Antibody variants against 5-hydroxyisourate hydrolase

The surface of 5-hydroxyisourate hydrolase covered by this antibody combines a largely hydrophobic patch of strands, a loop rich in threonine and serine, a charged loop and the end of a helix. All structures and binding effects here are computed, and only experiments could confirm them.

Target sequence: MESGSSPLTTHVLDTTSGLPAGGLGLHLSQLTGLGQQWTELKKSHTDMDGRCPGLLKPGQLQPGTYKLSFDTEGYWKKRGQESFYPYIEVVFTITNESQKFHVPLLLSPWSYTTYRGS

Starting antibody Fv: VH: QVQLQQSGPRLVRPSQTLSLTCAISGDSGSGAVLIDSWIRQSPSRGLEWLGRTYYIGLWNDDYAVSVKSRITVNPDTSRNQFTLQLNSVTPEDTALYYCARKRIDLEDFSKFKTYWGQGTLVTVSS VL: QSALTQPASVSGSPGQSITISCTGTSSDVGLGDYVSWYQQHPDKAPKVLLYEVSRRFSGVSSRFSGSKSGNTASLTISGLQAEDQADYHCSSLRNGGEYVFGGGTKLTVL

Predicted structure:
């Protein structure tokens, strides 16, 4: 429901279980300060369906460079899994703030895949 | 509608390679993550997960420790099937073998379906 | 030897509740929420009932519920019915992506 109104969304699949990755810590940052500093916009966790509602509210998206940071070490430790990645960062640039952006993550302890969804 | 049809020999001699095929109809795999697995069942050990293969930009395989040195699970996307090869079998490998697919919709990861083959009883004996 | 310990058999009468246990190590059961439960009728493949300890798979009756305490997960079947007579298996996910199963429990409905 909120993903349909939010300008920026994510969805995380835990590929080791084949289930949505629930309780994965994440935060969204925007590059500011003449391109030298990351300013945190939101810190949250995925829900039990692997989504993060309210990552950005309608109208909050501005052109710029953004980063989604995922606390994968915390996620895997809770599940008794060792992971090669202590965290994952996905950096992207938005030029047309009137569009909606979906940035899914397919996550395993030793690999990850992301793509621009619809 | 989705069906997993297994094929392969029912008798294999010790030290040979056991090869089984799982052919899928009714699911091209488009728009989904597909996790394709082999599981076996015997009276002495119950259900035993053997391994899986799946594609998420590169092919990934995971295998059970007990068979890791002897097992390969191979996808064959052109024929919409995947195979099990288990080398150097012994009578301890006698079991009912199942293939299974977990299909996860790329549009909504909380929507997934599971499918199982009919099972193939394989006896390893001289 | 199965990685997870289940009782070999349990029995109950129609209408009763029964519980099947599944015990492993802290890394198999205690720390993770990857416990699943399967029902298997004779000559059929297993069918998933529960995943993530307590979440019911689509179409599964609310008579099936799951919980975990310490290193033990439990499947509870309330309002026992004749068709519940089957084998029940637990599974979990080990470090490195390996799934492991319990030895299975035969449920007899008297």
């Amino acid at each position: 429901m909120e993903s349909g109104s939010s300008p920026l969304t994510t969805h995380v699949l835990d590929t080791t279980s084949g289930l949505p990755a629930g309780g994965l810590g994440l935060h969204l940052s925007q590059l500011t300060g003449l391109g030298q500093q990351w300013t945190e916009l939101k810190k949250s966790h995925t829900d039990m369906d692997g989504r993060c509602p309210g990552l950005l509210k309608p109208g909050q998206l501005q052109p710029g460079t953004y980063k989604l940071s995922f606390d994968t070490e915390g996620y895997w430790k809770k599940r008794g899994q060792e992971s090669f990645y202590p965290y994952i960062e996905v950096v992207f640039t938005i030029t047309n703030e009137s569009q909606k952006f979906h940035v899914p993550l397919l996550l395993s302890p030793w690999s990850y895949t992301t793509y621009r969804g619809s | 509608q989705v069906q997993l049809q297994q094929s392969g020999p029912r008798l294999v001699r010790p030290s040979q390679t056991l090869s089984l095929t799982c052919a899928i109809s009714g699911d091209s795999g488009s728009g989904a993550v597909l996790i394709d697995s082999w599981i076996r069942q015997s009276p002495s050990r119950g259900l035993e997960w053997l391994g899986r293969t799946y594609y998420i930009g590169l092919w990934n395989d995971d295998y059970a420790v007990s068979v890791k040195s002897r097992i390969t699970v191979n996808p064959d996307t052109s024929r919409n099937q995947f195979t099990l090869q288990l080398n150097s079998v012994t009578p301890e490998d006698t079991a009912l073998y199942y293939c299974a697919r977990k299909r996860i919709d790329l549009e909504d990861f909380s929507k997934f379906k599971t499918y199982w083959g009919q099972g193939t009883l394989v006896t390893v004996s001289s | 030897q199965s990685a997870l310990t289940q009782p070999a058999s349990v029995s109950g009468s129609p209408g009763q509740s029964i519980t099947i246990s599944c015990t492993g190590t802290s890394s198999d059961v205690g720390l993770g929420d990857y416990v699943s439960w399967y029902q298997q009728h004779p000559d059929k493949a297993p069918k998933v009932l529960l995943y993530e300890v307590s979440r019911r798979f689509s179409g599964v009756s609310s008579r099936f519920s799951g919980s975990k305490s310490g290193n033990t997960a439990s499947l509870t079947i309330s309002g026992l019915q004749a068709e519940d007579q089957a084998d029940y298996h637990c599974s979990s996910l080990r470090n490195g992506g390996e799934y492991v199963f319990g030895g299975g429990t035969k449920l007899t409905v008297l």

Numbering runs sequentially along each chain. Each design is made from, and compared with, the best one so far, called the parent.

Heavy-chain I56 rests against target T15 and L106, and its backbone hydrogen-bonds to target T113. What does I56F do?

Result: The design is predicted to bind much more weakly. The ring touches the same two residues, but the T113 bond is lost, suggesting that its bulk displaces the antibody's backbone.

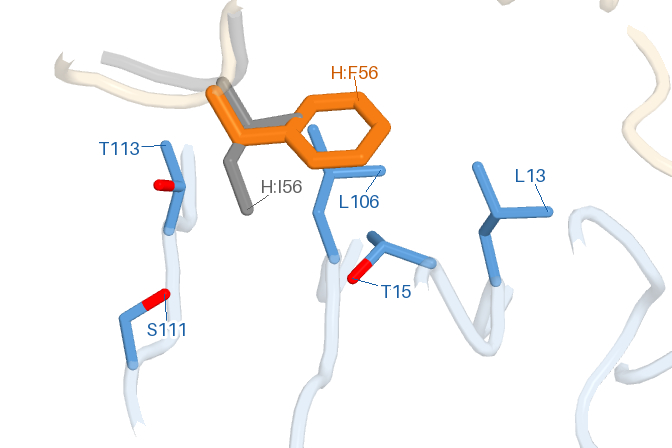
Heavy-chain I56F, with the old side chain gray, the new one orange, and target residues including T15, L106 and T113 blue. The close-ups each come from a single predicted structure, whose polar contacts are dashed; some don't hold up in repeat predictions, and the text doesn't count them.

Light-chain E52 lies against target L19. What happens when E52F trades its charge for an aromatic ring?

Result: Predicted binding is about the same. Phenylalanine also reaches target P20 and M48, but light-chain bonds to target Q81 and E82 disappear, perhaps offsetting the gain. The parent stays.

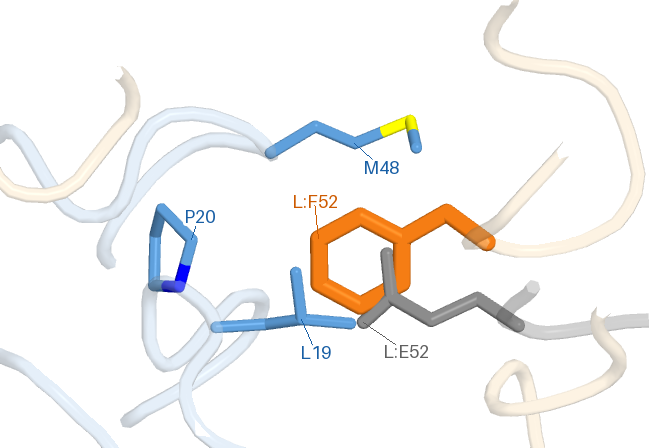
Light-chain E52F beside target L19, P20 and M48.

Heavy-chain Y54 contacts target T15, while light-chain L31 grazes target K78. How do Y54R and L31F fare together?

Result: This pair is predicted to bind more weakly. Arginine bonds to the T15 backbone and phenylalanine brushes target R79 and Q81, but heavy-chain K102 loses its hold on target S17 and G18. Either edit could be responsible.

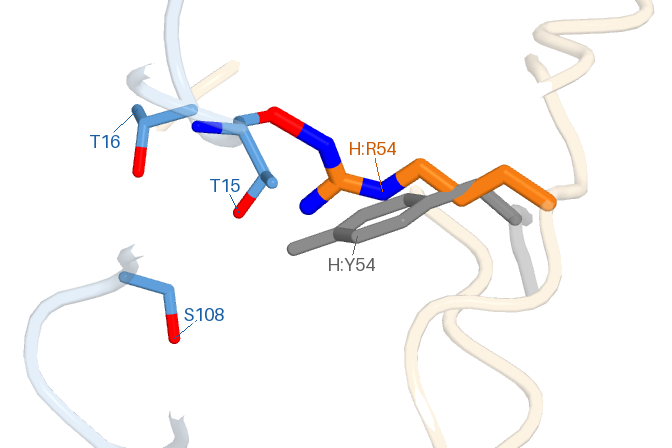
Heavy-chain Y54R with target T15, T16 and S108.

Heavy-chain V33 sits on target L13, and heavy-chain G57 has no steady partner. What follows from enlarging both, with V33W and G57R?

Result: The antibody is predicted to bind more weakly. Tryptophan adds target T15, and arginine skims target S111 and T113. Meanwhile heavy-chain I56 loses target L106 and its T113 bond, so the added bulk may crowd that neighbour.

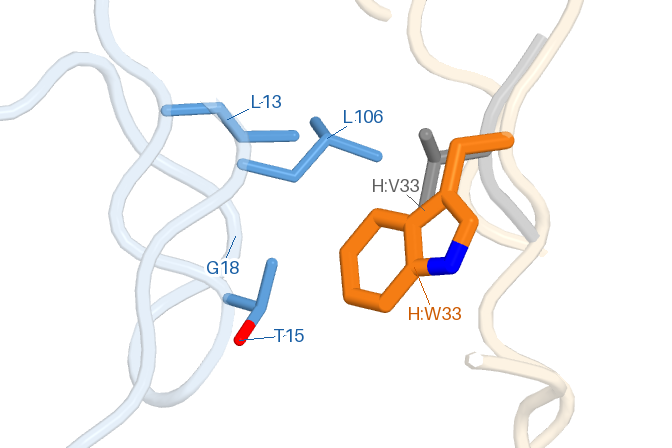
Heavy-chain V33W among target L13, T15, G18 and L106.

Light-chain Y99 hydrogen-bonds to the backbone of target T16 and S17, next to where heavy-chain Y54 meets target T15. What if both shrink, through heavy-chain Y54G and light-chain Y99V?

Result: Weaker binding is predicted. Neither replacement keeps a steady contact, and heavy-chain R52 loses its bond to target T16. Removing both rings probably leaves this target loop poorly supported.

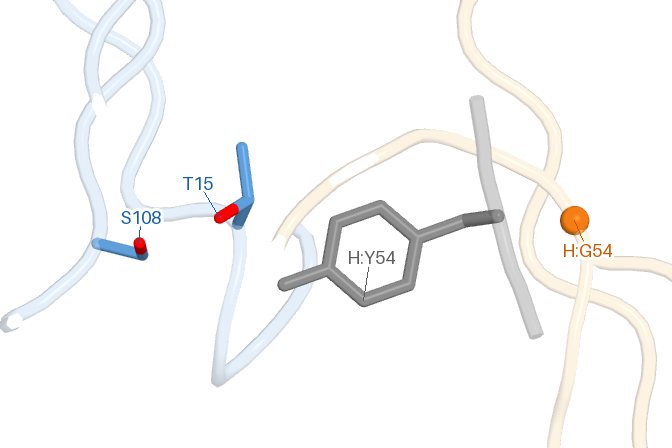
Heavy-chain Y54G near target T15 and S108.

Light-chain G97, in CDR-L3, only brushes target Q81 and W110. Does G97T matter?

Result: The design is predicted to bind more tightly and becomes the parent. Threonine itself has no steady target contact, but heavy-chain L106 now packs against and bonds to target Y115, and light-chain Y34 bonds to target R79. The effect seems indirect, perhaps because replacing a flexible glycine restricts the loop's shape.

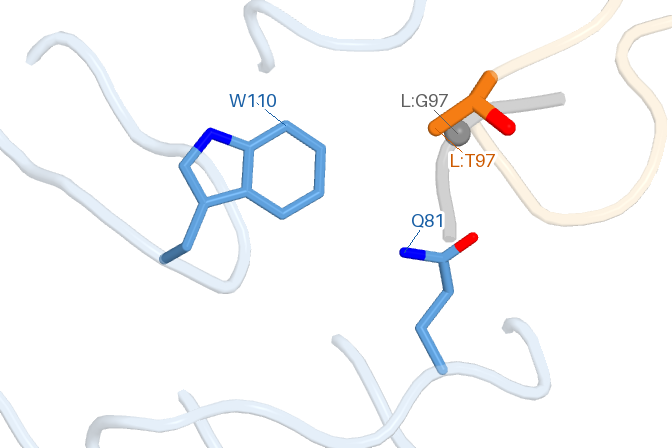
Light-chain G97T with target Q81 and W110.

Heavy-chain F109, in CDR-H3, nestles among target strand residues H11, V12, L13, P104 and L106. How does the site respond to F109W?

Result: With tryptophan, the antibody is predicted to bind much more weakly. Those contacts persist and target L105 joins them, but heavy-chain L106 loses its bond to target Y115. The larger ring may fit only by distorting CDR-H3.

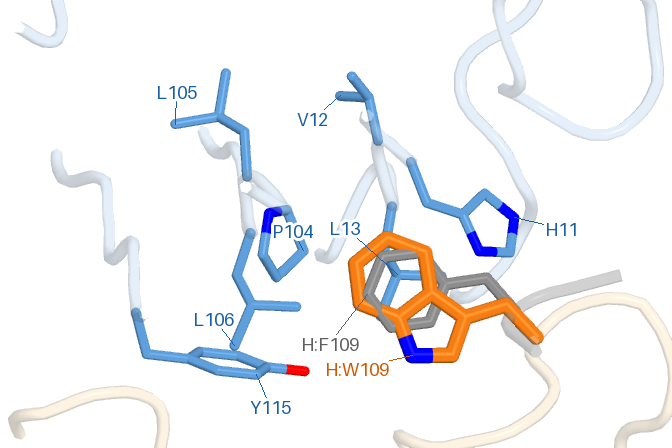
Heavy-chain F109W amid target H11, V12, L13, P104, L105, L106 and Y115.

Light-chain Y34 hydrogen-bonds to target D14 and R79 and touches target S17. What if Y34F removes its hydroxyl while heavy-chain F109R replaces the ring on the strands?

Result: This design is predicted to bind much more weakly, and its placement on the target is too uncertain to read contacts from. Burying a charge in a hydrophobic patch is a plausible cost, though the missing hydroxyl may contribute.

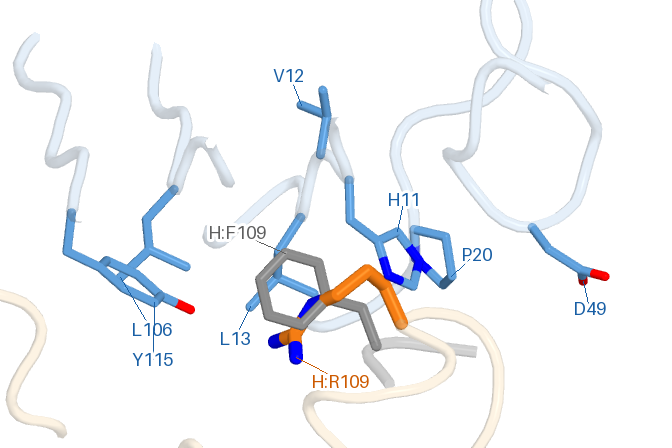
Heavy-chain F109R laid onto the parent's pose, near target residues including H11, V12, L13 and L106.

Light-chain L93 leans on target T16 and S17. How does the more polar L93H suit these polar neighbours?

Result: It is predicted to bind more weakly, although histidine keeps both contacts and adds a bond to the T16 backbone. The contacts do not explain the loss; stripping water from histidine may cost more than the bond repays.

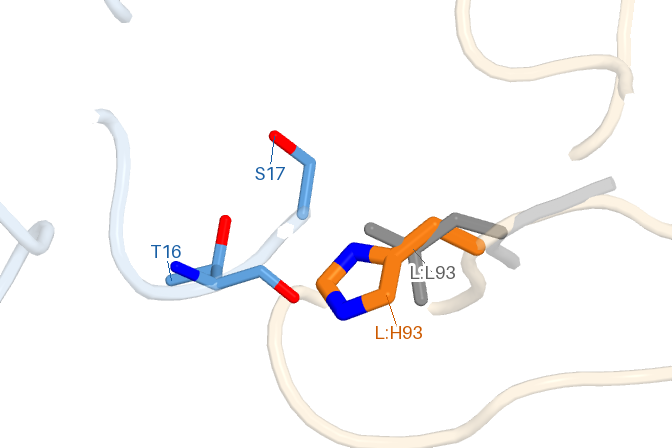
Light-chain L93H against target T16 and S17.

In the present parent, heavy-chain Y54 only grazes target T15. What does Y54R do alone?

Result: Predicted binding hardly changes, and the edit is not kept. Arginine bonds to the T15 backbone, while heavy-chain I56 loses target L106. This casts suspicion on light-chain L31F in the earlier pair, although the parent was different then.

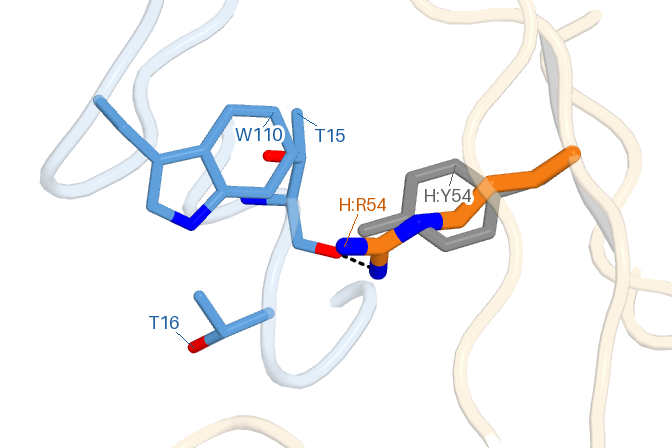
Heavy-chain Y54R beside target T15, T16 and W110.

Heavy-chain L106 packs against target Y115 and bonds to it through its own backbone. What comes of moving the side-chain branch with L106I?

Result: The design is predicted to bind about as tightly as the parent, which stays. Isoleucine preserves both interactions, so this spot appears to accept either hydrophobic shape.

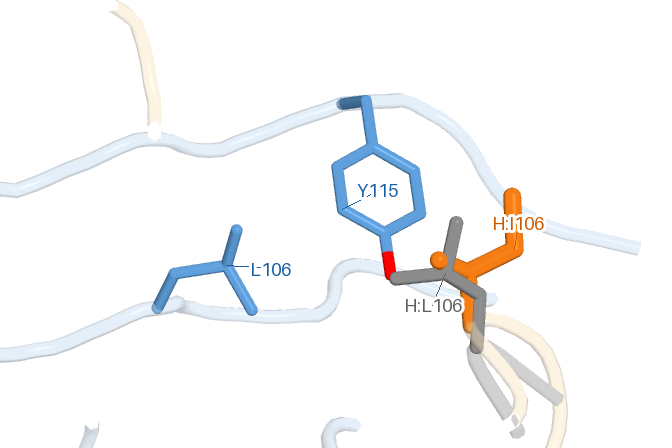
Heavy-chain L106I with the target's L106 and Y115.

Light-chain N95 skims target Q81, and light-chain Y99 bonds to the backbone of target S17. What about N95G with Y99H?

Result: Binding is predicted to be essentially unchanged, and neither edit is adopted here. Glycine still skims Q81, while histidine loses the bond and just brushes target T16. That bond seems dispensable, at least in this pairing.

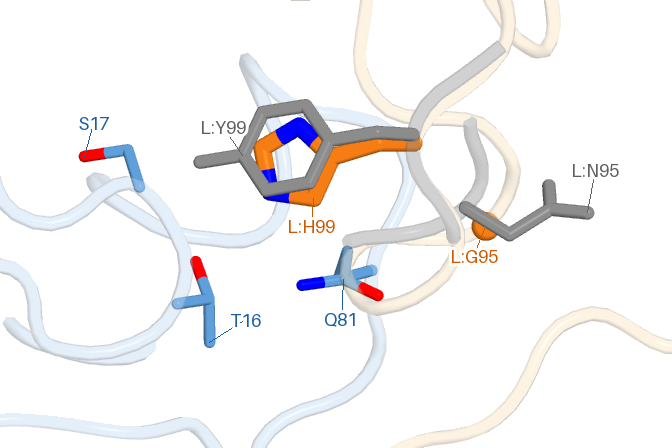
Light-chain Y99H and N95G near target T16, S17 and Q81.

Heavy-chain R52 hydrogen-bonds to the backbone of target T16. What does reversing its charge with R52E bring?

Result: Much weaker binding is predicted. Glutamate scarcely reaches T16, and light-chain G96 loses its bond to target Q81. A likely reason is that arginine can donate a hydrogen bond to a backbone carbonyl, whereas the shorter, negative glutamate cannot.

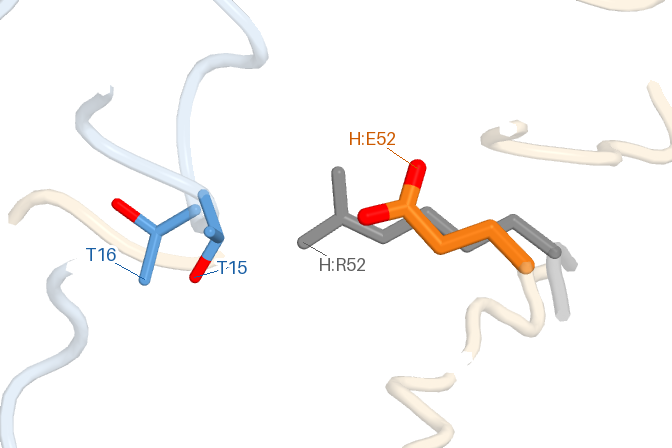
Heavy-chain R52E next to target T15 and T16.

Light-chain Y34 engages target D14, S17 and R79, and light-chain Y99 also holds S17. Where do Y34D and Y99T lead?

Result: Together they give a design predicted to bind much more weakly. Neither short side chain keeps a steady contact. Since losing the Y99 bond was tolerated with histidine, Y34D may be the larger cost, but it is not isolated.

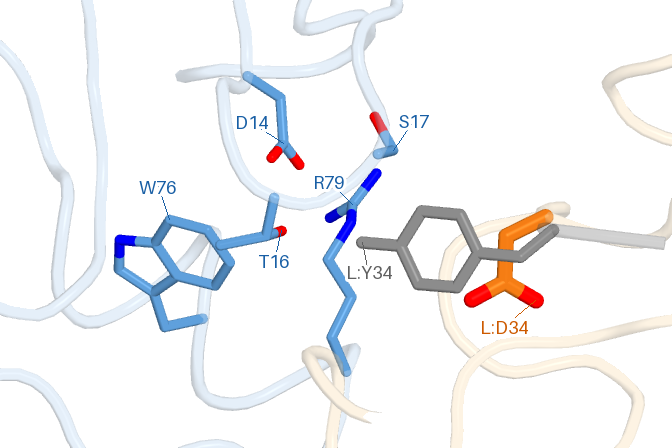
Light-chain Y34D with target D14, T16, S17, W76 and R79.

Light-chain F57, in CDR-L2, has no steady target contact, and light-chain N95 lightly touches target Q81. How do F57E and N95G combine?

Result: The design is predicted to bind more tightly, and both edits carry forward. Neither position gains a contact, though heavy-chain L106 now meets the target's L106 and heavy-chain F112 meets target P20. The contacts at the edited sites offer no explanation, and neither edit can take sole credit.

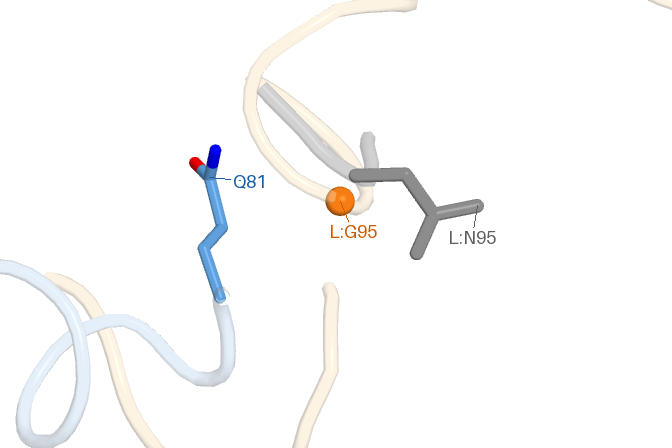
Light-chain N95G beside target Q81.

Heavy-chain S110 grazes target H11, P20, D49 and R51, while the backbone of light-chain G96 bonds to target Q81. What do S110T and G96M do?

Result: This pair is predicted to bind more tightly and is kept. Threonine settles against D49, methionine packs against target T16, R79 and Q81, and light-chain G95 takes over the Q81 bond. Both side chains may fill spare room, though their shares cannot be separated.

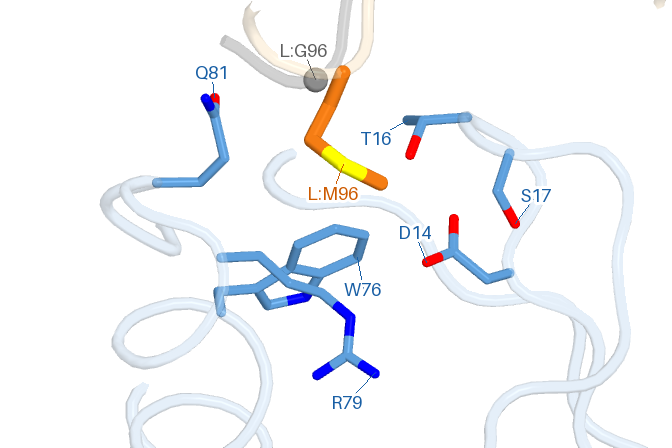
Light-chain G96M among target residues including T16, R79 and Q81.

The best design overall carries heavy-chain S110T and light-chain F57E, N95G, G96M and G97T. It is predicted to bind much more tightly than the start, with a confidently modelled interface.

Its sequence: VH: QVQLQQSGPRLVRPSQTLSLTCAISGDSGSGAVLIDSWIRQSPSRGLEWLGRTYYIGLWNDDYAVSVKSRITVNPDTSRNQFTLQLNSVTPEDTALYYCARKRIDLEDFTKFKTYWGQGTLVTVSS VL: QSALTQPASVSGSPGQSITISCTGTSSDVGLGDYVSWYQQHPDKAPKVLLYEVSRRESGVSSRFSGSKSGNTASLTISGLQAEDQADYHCSSLRGMTEYVFGGGTKLTVL

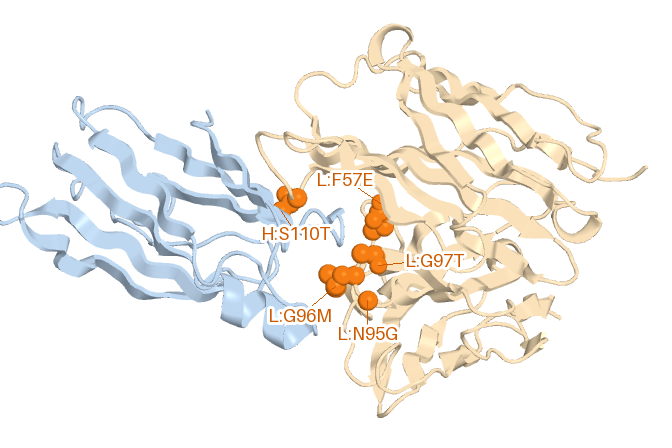
The whole complex, with the target pale blue, the antibody pale orange and side chains that differ from the start as orange spheres.

What, then, does this target want? On its strands, the predictions favor closely fitted hydrophobic side chains: phenylalanine at heavy-chain 109, isoleucine at heavy-chain 56, and leucine or isoleucine at heavy-chain 106. Along the target's polar loop, they favor arginine at heavy-chain 52, leucine at light-chain 93 and, judging from paired edits, tyrosine at light-chain 34.

They also favor threonine at light-chain 97, glutamate at light-chain 57 together with glycine at 95, and methionine at light-chain 96 together with threonine at heavy-chain 110. They argue against larger rings on the strand patch, an acid at heavy-chain 52, and shrinking two loop-facing tyrosines at once. An extra contact alone is no assurance of tighter predicted binding.